Client: My target is an ankyrin repeat domain-containing protein from Parelaphostrongylus tenuis: MTASDLKTQPLRKAAFFNDVQSIAQLIEAGRSLYEQDMHGNTAFLISTMLGHREATALLLAHNAPVKVKNCDGWNPLIEAVSYGDRQIMTEVLRKLKTQSRMGPS

The starting binder is a nanobody: QVQLQESGGGLVQAGGSLRLSCVASGRTFSIDIMVWFRQAPGKERKFVAAIQGGRTRYAESVKGRFTISRDNAKNTVHLQMNSLKPEDTAVYYCHSISSRTGDEYWGKGTQVTVSS

This is the structural model for those sequences.
């Protein structure tokens, strides 16, 4: 990923394509995990909605907010459960407990 | 806190149907997702179906055959299982999750046995 790409590509686009390498580079370049599109989707919501397990795991490892909803009220819990991936589900639940004590940001 | 109790399991011939129920009791106001898992002998517990609000999700192996539904007034979730196969033989567990707190609850399970 070029220096120009690091400044212009939204993190949500990398999540949409399950581009784990670009996600890591964008996070290290300081891109916010709270960025939302016009529909309120974060990179984390997009990756979970599309079933992108590697992108979802990476975003969780960097403390992506899990207690989020888009404008339609969608949140990632039912998708995380439906993956059947116990590690992803466990991490989402653990972060729900932690993030609920910190309140919304 | 929250207690989950499954019912409706039993022995059925292949091609048959069963309807499982799971009743939630206790502090149920925080529950917003209900899930069915199943565990075949000697295997890992696997996702079957989930419901959250009006949204449903199904494991690929049960799509078109199983239907999850929820009666919020009775704090009950159902799993209608049609066209049952021997591969559906398992203990079926009800599972609930609070999206606010991440608290999760498990039922004790109900046995479903599908004979060929």
């Amino acid at each position: 990923m070029t220096a120009s790409d690091l400044k212009t590509q939204p993190l949500r686009k990398a999540a949409f394509f399950n581009d784990v390498q670009s996600i890591a580079q964008l996070i290290e370049a300081g891109r916010s995990l709270y960025e939302q599109d016009m529909h309120g989707n974060t990179a984390f919501l997009i990756s979970t909605m599309l079933g992108h397990r590697e992108a979802t795991a990476l975003l969780l490892a960097h403390n992506a907010p899990v207690k989020v909803k888009n404008c339609d009220g969608w949140n990632p819990l039912i998708e995380a459960v439906s993956y059947g991936d116990r590690q992803i589900m466990t991490e989402v639940l653990r972060k729900l407990k932690t993030q609920s004590r910190m309140g919304p940001s | 806190q929250v207690q989950l109790q499954e019912s409706g399991g039993g022995l059925v011939q292949a091609g048959g149907s069963l309807r499982l129920s799971c009743v939630a009791s206790g502090r149920t106001f925080s529950i917003d997702i209900m899930v069915w898992f199943r565990q075949a002998p000697g295997k890992e517990r696997k996702f079957v179906a989930a419901i959250q609000g009006g949204r449903t999700r199904y494991a690929e192996s049960v799509k078109g055959r199983f239907t999850i539904s929820r009666d919020n007034a009775k704090n009950t979730v159902h799993l209608q299982m049609n066209s049952l196969k021997p591969e559906d033989t398992a203990v079926y567990y009800c599972h609930s999750i609070s999206s606010r707190t991440g608290d999760e609850y498990w039922g004790k399970g109900t046995q479903v046995t599908v004979s060929s």

How does it sit?

Consultant: Numbering each chain sequentially, binder Ile33, Val35, Ala50 and Ile97, with framework Phe37 and Phe47, cover a mostly hydrophobic helical patch of target Leu77, Ile78, Val81, Ser82 and Leu93. The binder's CDR2 loop adds polar contacts through Gln52, Arg55 and Arg57. All structures and outcomes here are computed, and none is confirmed by experiment.

Client: In the first round, is binding impaired by changing binder alanine 50 and threonine 101 to phenylalanine?

Consultant: Ala50 rests on target Ile78, while Thr101 grazes target Leu96, Lys97 and Ser100. Yes, predicted binding is greatly impaired. No reliable pose emerges, though a ring at position 50 may crowd the patch.

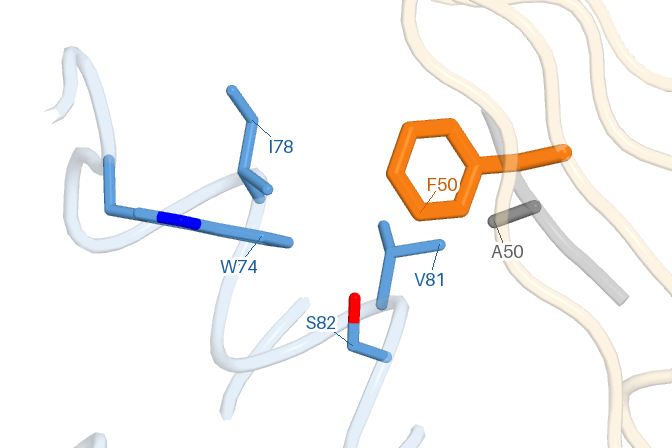
Alanine 50 to phenylalanine near target Trp74, Ile78, Val81 and Ser82, with the old side chain gray, the new orange and the target blue. In every panel, a dashed line is a polar contact in that particular model; some don't hold up in repeat predictions, and the text doesn't count them.

Client: How do isoleucine 33 to phenylalanine and arginine 55 to leucine affect recognition?

Consultant: Ile33 touches target Leu77 and Ile78; Arg55 lies against target Trp74 and hydrogen-bonds to the Asp72 backbone. Predicted recognition suffers badly, and the placement is uncertain. Either added bulk or lost polarity could be responsible.

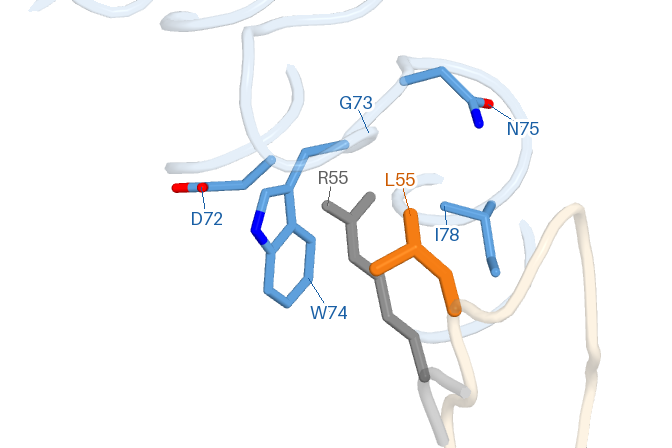
Arginine 55 to leucine near target Asp72, Trp74 and Asn75.

Client: Do arginine 100 to glutamate and glutamate 104 to tyrosine improve affinity?

Consultant: Arg100 skims target Lys67, Leu96 and Ser100, and Glu104 skims target Leu93. No, predicted affinity drops. Without a dependable pose, the cause stays open.

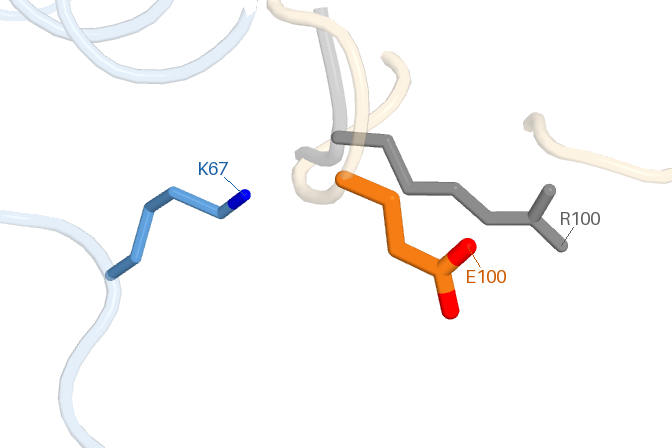
Arginine 100 to glutamate near target Lys67.

Client: Is isoleucine 33 to leucine with glutamine 52 to glutamate worth pursuing?

Consultant: Both original residues touch target Ile78, and Gln52 hydrogen-bonds to target Asn75. Not for binding, which is predicted to be about unchanged, so the parent sequence remains the starting one. Leu33 keeps similar packing and Glu52 keeps the hydrogen bond, although some other CDR2 contacts lapse.

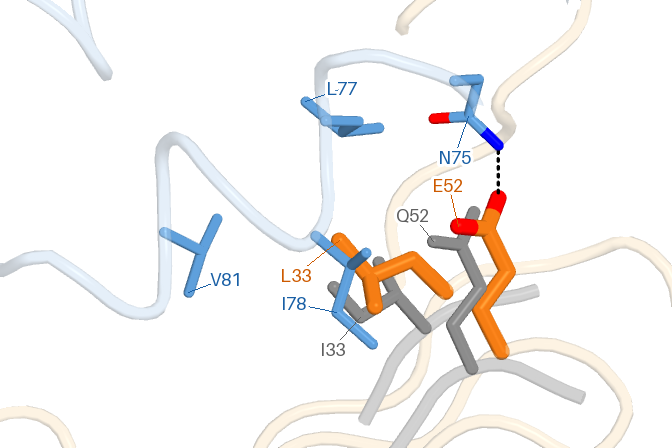
Isoleucine 33 to leucine and glutamine 52 to glutamate near target Asn75, Leu77 and Ile78.

Client: Is binding impaired by arginine 55 to tyrosine, arginine 57 to valine and glycine 102 to isoleucine?

Consultant: Arg55 meets target Asp72 and Trp74, Arg57 salt-bridges target Glu79, and Gly102 brushes target Leu93, Leu96 and Lys97. Yes, severely, in the prediction. No clear pose forms; losing the charge pair may contribute.

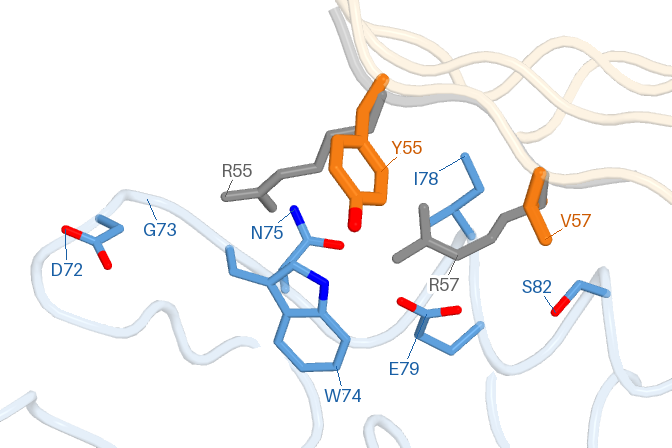
Arginine 55 to tyrosine and arginine 57 to valine, overlaid on the earlier pose near target Trp74 and Glu79.

Client: What do serine 99 to leucine and glutamate 104 to aspartate do for recognition?

Consultant: Ser99 hardly reaches target Leu77 and Leu96, or Glu104 target Leu93. Predicted recognition improves, and this becomes the parent sequence. Leu99 nestles against target Asn75, Leu77 and Leu96, and Asp104 against target Leu93, while binder Arg100 gains a backbone hydrogen bond to target Ser100. Closer packing of the CDR3 loop probably helps.

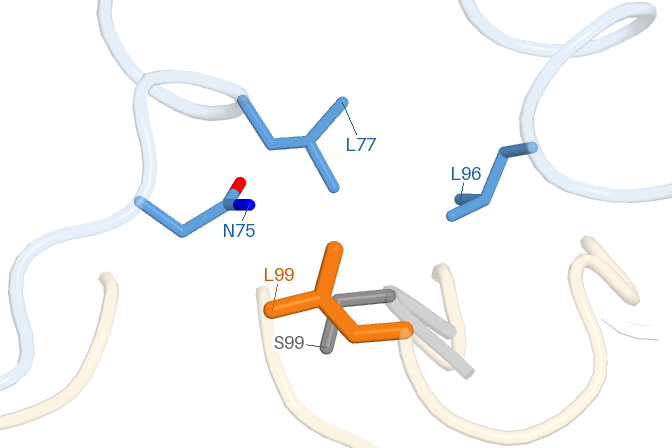
Serine 99 to leucine near target Asn75, Leu77 and Leu96.

Client: Does affinity improve with isoleucine 33 to leucine, alanine 50 to arginine and aspartate 104 to proline?

Consultant: Ile33 and Ala50 share target Ile78, and Asp104 contacts target Leu93. No, computed affinity drops sharply, with no trustworthy pose. Arginine may be too large there, or proline may distort the loop.

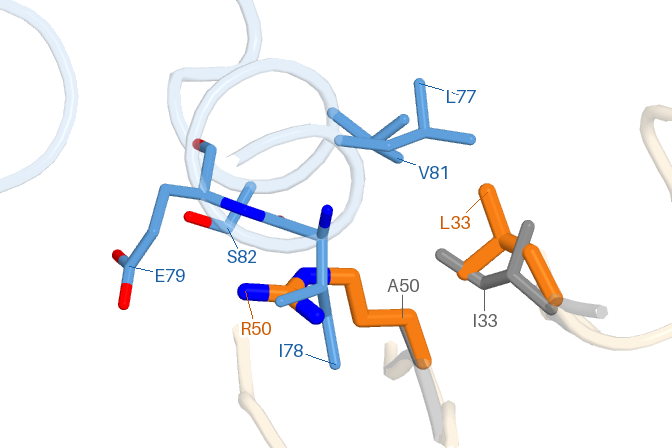
Alanine 50 to arginine and isoleucine 33 to leucine, overlaid on the earlier pose near target Leu77, Ile78 and Val81.

Client: Is isoleucine 33 to leucine with alanine 50 to glycine worth pursuing?

Consultant: Ile33 covers target Leu77 and Ile78, and Ala50 the latter. Yes, it is predicted to bind better, and both changes carry forward. Leu33 now also reaches target Val81, while Gly50 makes little contact. Binder Arg55 gains a hydrogen bond to the target's Asn75 backbone and a salt bridge to its Glu79, though binder Leu99 leaves target Leu77. Removing the methyl group may let neighbouring side chains settle.

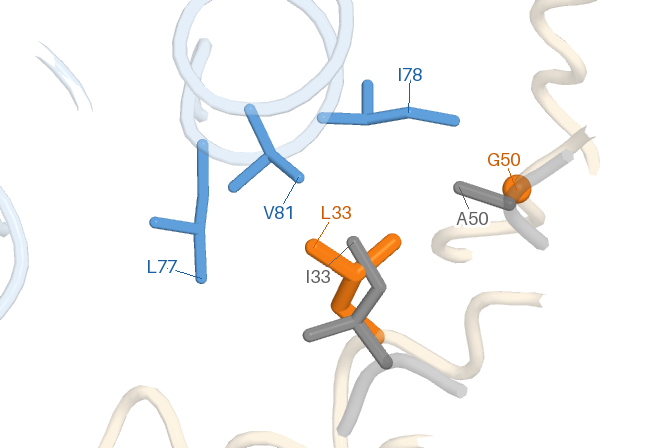
Isoleucine 33 to leucine and alanine 50 to glycine near target Leu77, Ile78 and Val81.

Client: Do serine 30 to aspartate and histidine 95 to arginine impair binding?

Consultant: Ser30 has no lasting target contact, and His95 grazes target Met89. Yes, modelled binding is impaired. Arg95 only brushes target Met89 and Leu93, and binder Arg100 loses its bond to target Ser100. The changed residues' own contacts don't explain the decline.

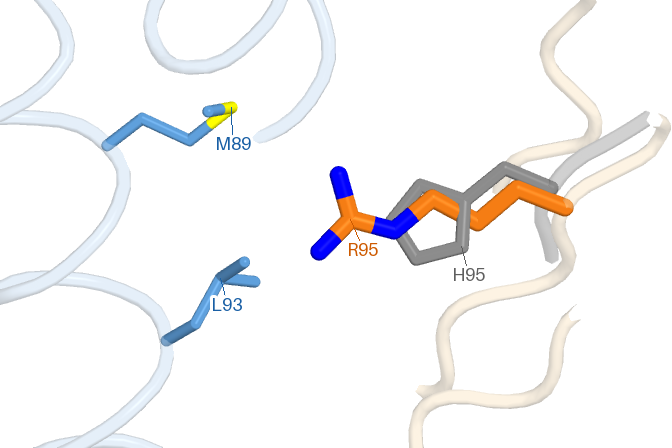
Histidine 95 to arginine near target Met89 and Leu93.

Client: How does recognition respond to serine 98 to alanine, arginine 100 to lysine and glycine 102 to lysine?

Consultant: Ser98 and Gly102 skim target Leu96, and Arg100 has backbone hydrogen bonds with target Lys67 and Ser100. Predicted recognition suffers greatly. The pose is unresolved, but a lysine at 102 might be repelled by target Lys97.

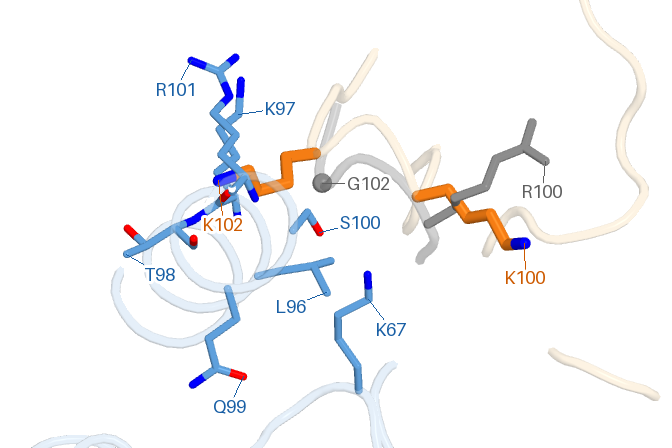
Glycine 102 and arginine 100 to lysine, overlaid on the earlier pose near target Lys67, Lys97 and Ser100.

Client: Is affinity improved by glycine 50 to arginine, arginine 57 to asparagine and aspartate 103 to tryptophan?

Consultant: Gly50 grazes target Ile78, Arg57 pairs with target Glu79, and Asp103 brushes target Lys97. No, expected affinity falls steeply. No convincing pose appears; crowding and the missing salt bridge are both plausible causes.

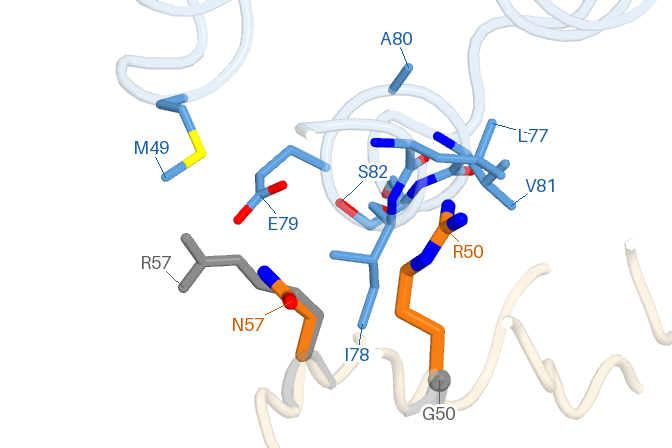
Arginine 57 to asparagine and glycine 50 to arginine, overlaid on the earlier pose near target Ile78, Glu79 and Val81.

Client: Is it worth pursuing phenylalanine 29 to glutamate, histidine 95 to arginine and arginine 100 to aspartate?

Consultant: Phe29 has no stable contact, His95 skims target Met89, and Arg100 has backbone bonds with target Lys67 and Ser100. Yes, predicted binding is better, giving a new parent sequence. Asp100 keeps the Lys67 bond, binder Gly102 gains a backbone bond to target Lys97, and binder Leu99 reaches target Lys69. Glu29 and Arg95 make little or no contact. Added negative charge may suit these lysines, but the earlier glutamate 100 variant fared worse, so no single change earns the credit.

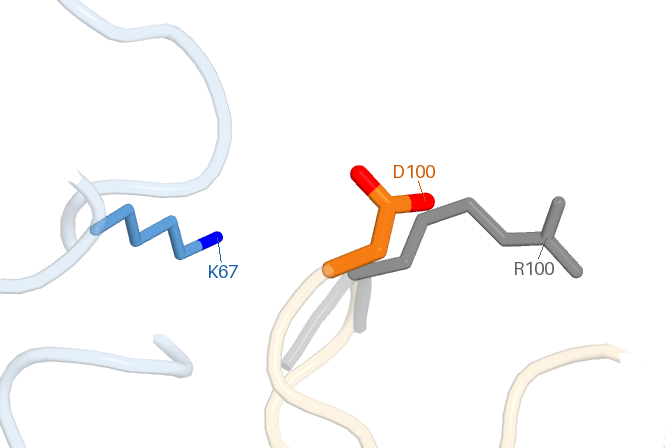
Arginine 100 to aspartate near target Lys67.

Client: Is binding impaired by glycine 50 to leucine and arginine 57 to serine?

Consultant: Gly50 lies just within reach of target Ile78; Arg57 engages target Ile78 and Glu79. Yes, predicted binding is heavily impaired, leaving no settled pose. Again, bulk at 50 and loss of the arginine cannot be separated.

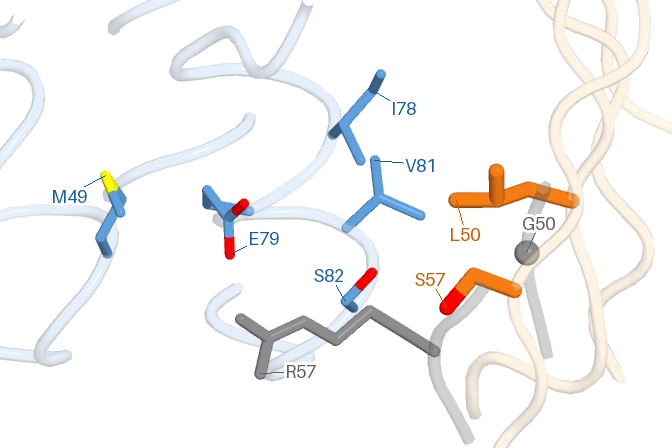
Arginine 57 to serine and glycine 50 to leucine near target Ile78, Glu79 and Ser82.

Client: What happens to recognition with arginine 95 to histidine and glycine 102 to glutamate?

Consultant: Arg95 brushes target Met89 and Leu93, and Gly102 has its backbone bond to target Lys97. Modelled recognition suffers severely. Glu102 meets target Lys67 instead, and despite new contacts elsewhere, binder Leu33 and Val35 lose target Val81. A rearranged CDR3 may disturb the central packing.

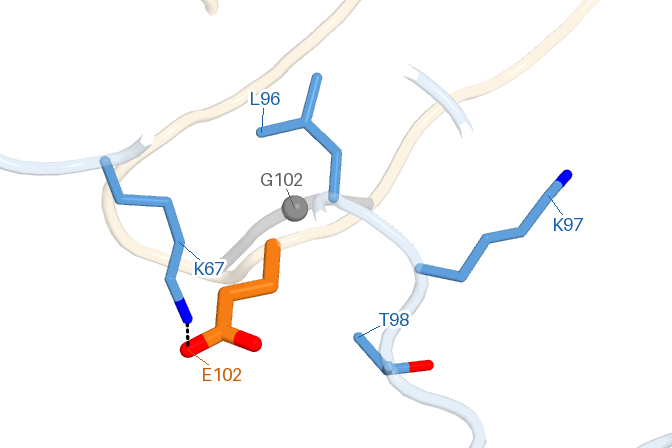
Glycine 102 to glutamate near target Lys67 and Lys97, with the old binder overlaid on the new pose.

Client: Do isoleucine 97 to valine and aspartate 103 to asparagine raise affinity?

Consultant: Ile97 sits on target Leu77 and Leu93, and Asp103 now salt-bridges target Lys97. No, predicted affinity drops. Val97 keeps both partners, but the salt bridge and binder Gly102's backbone bond disappear, suggesting that the lost charge matters.

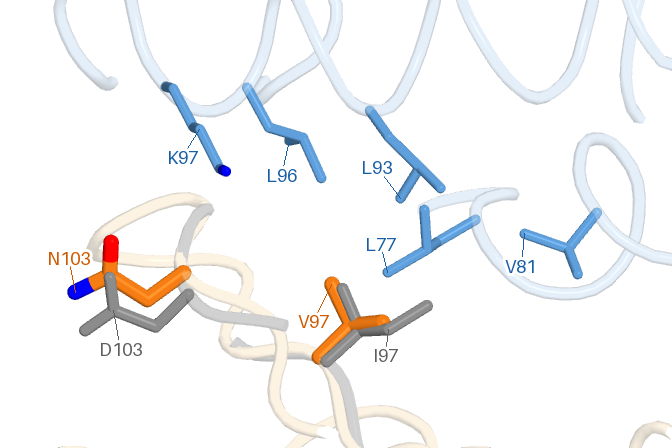
Isoleucine 97 to valine and aspartate 103 to asparagine near target Leu77, Leu93 and Lys97.

Client: Is a variant with leucine 33 to isoleucine, glutamine 52 to serine and leucine 99 to serine worth pursuing?

Consultant: Leu33 covers target Leu77, Ile78 and Val81, Gln52 bonds to the target backbone at Asn75 and Ile78, and Leu99 touches target Lys69 and Asn75. No, it is predicted to bind far worse. Ile33 misses Val81, Ser52 lacks the hydrogen bonds and Ser99 makes only glancing contact, so lost reach probably adds up.

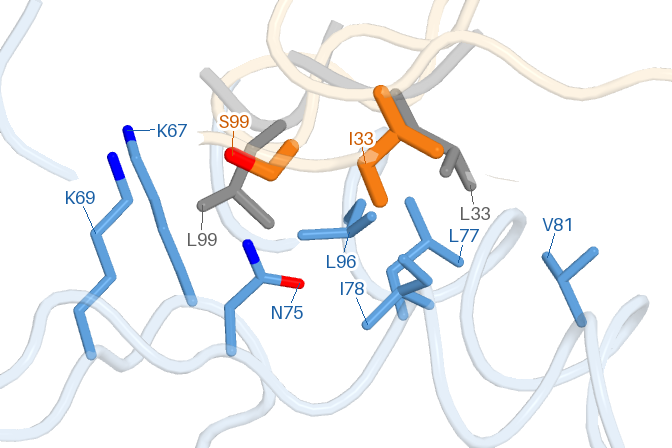
Leucine 99 to serine and leucine 33 to isoleucine near target Lys69, Asn75, Leu77 and Val81.

Client: Do valine 35 to leucine and arginine 57 to phenylalanine impair binding?

Consultant: Val35 rests on target Val81, and Arg57 pairs with target Glu79. Yes, computed binding is much weaker, and the placement is doubtful. Phenylalanine cannot replace the salt bridge, and leucine may overfill its space.

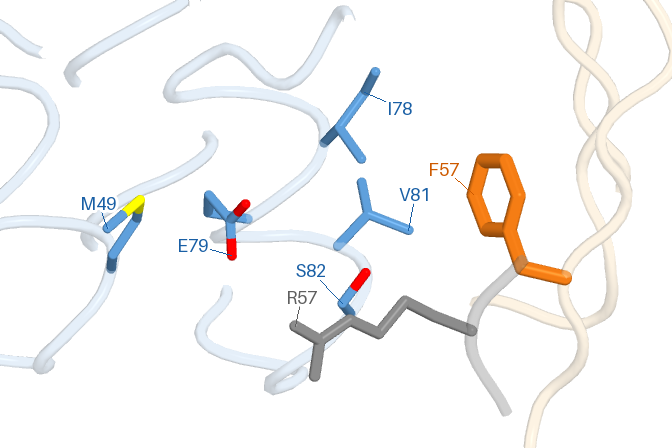
Arginine 57 to phenylalanine near target Ile78, Glu79 and Ser82.

Client: How do arginine 95 to threonine, serine 98 to glycine and glycine 102 to threonine affect recognition?

Consultant: Arg95 grazes target Met89 and Leu93, Ser98 grazes target Leu96, and Gly102 bonds to target Lys97. Predicted recognition suffers greatly in this round. The binder shifts: its Leu33, Val35 and Phe37 leave target Val81, Thr95 loses contact, and Gly98 and Thr102 merely brush target Lys67. An altered loop shape may be the cause.

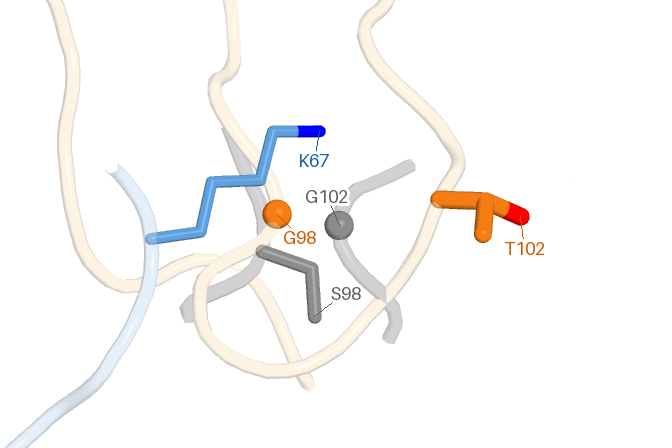
Glycine 102 to threonine and serine 98 to glycine near target Lys67, with the old binder overlaid on the new pose.

Client: Which design comes out best?

Consultant: The one carrying Glu29, Leu33, Gly50, Arg95, Leu99, Asp100 and Asp104, which has a confidently modelled interface and is predicted to bind far better than the start: QVQLQESGGGLVQAGGSLRLSCVASGRTESIDLMVWFRQAPGKERKFVAGIQGGRTRYAESVKGRFTISRDNAKNTVHLQMNSLKPEDTAVYYCRSISLDTGDDYWGKGTQVTVSS

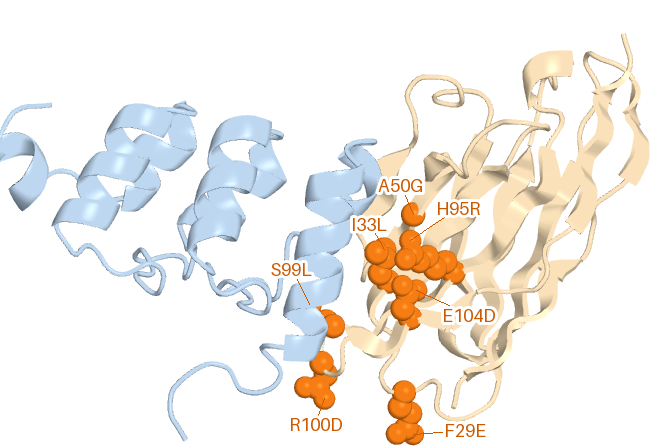
The final complex, with the target pale blue, the binder pale orange and side chains differing from the start as orange spheres.

Client: What does this target want from a binder?

Consultant: The predictions favor a hydrophobic centre, with binder Leu33, Val35, Phe37, Phe47 and Ile97 over target Leu77, Ile78, Val81 and Leu93, and binder Leu99 alongside. Around it they favor binder Gln52 for hydrogen bonds, Arg55 and Arg57 opposite target Glu79, Asp103 opposite target Lys97, and Glu44 opposite target Arg86. Glycine fares best at binder positions 50 and 102. They argue against bulk at either position and against replacing binder Arg57: every such variant is predicted to bind far worse, although each also carries other changes.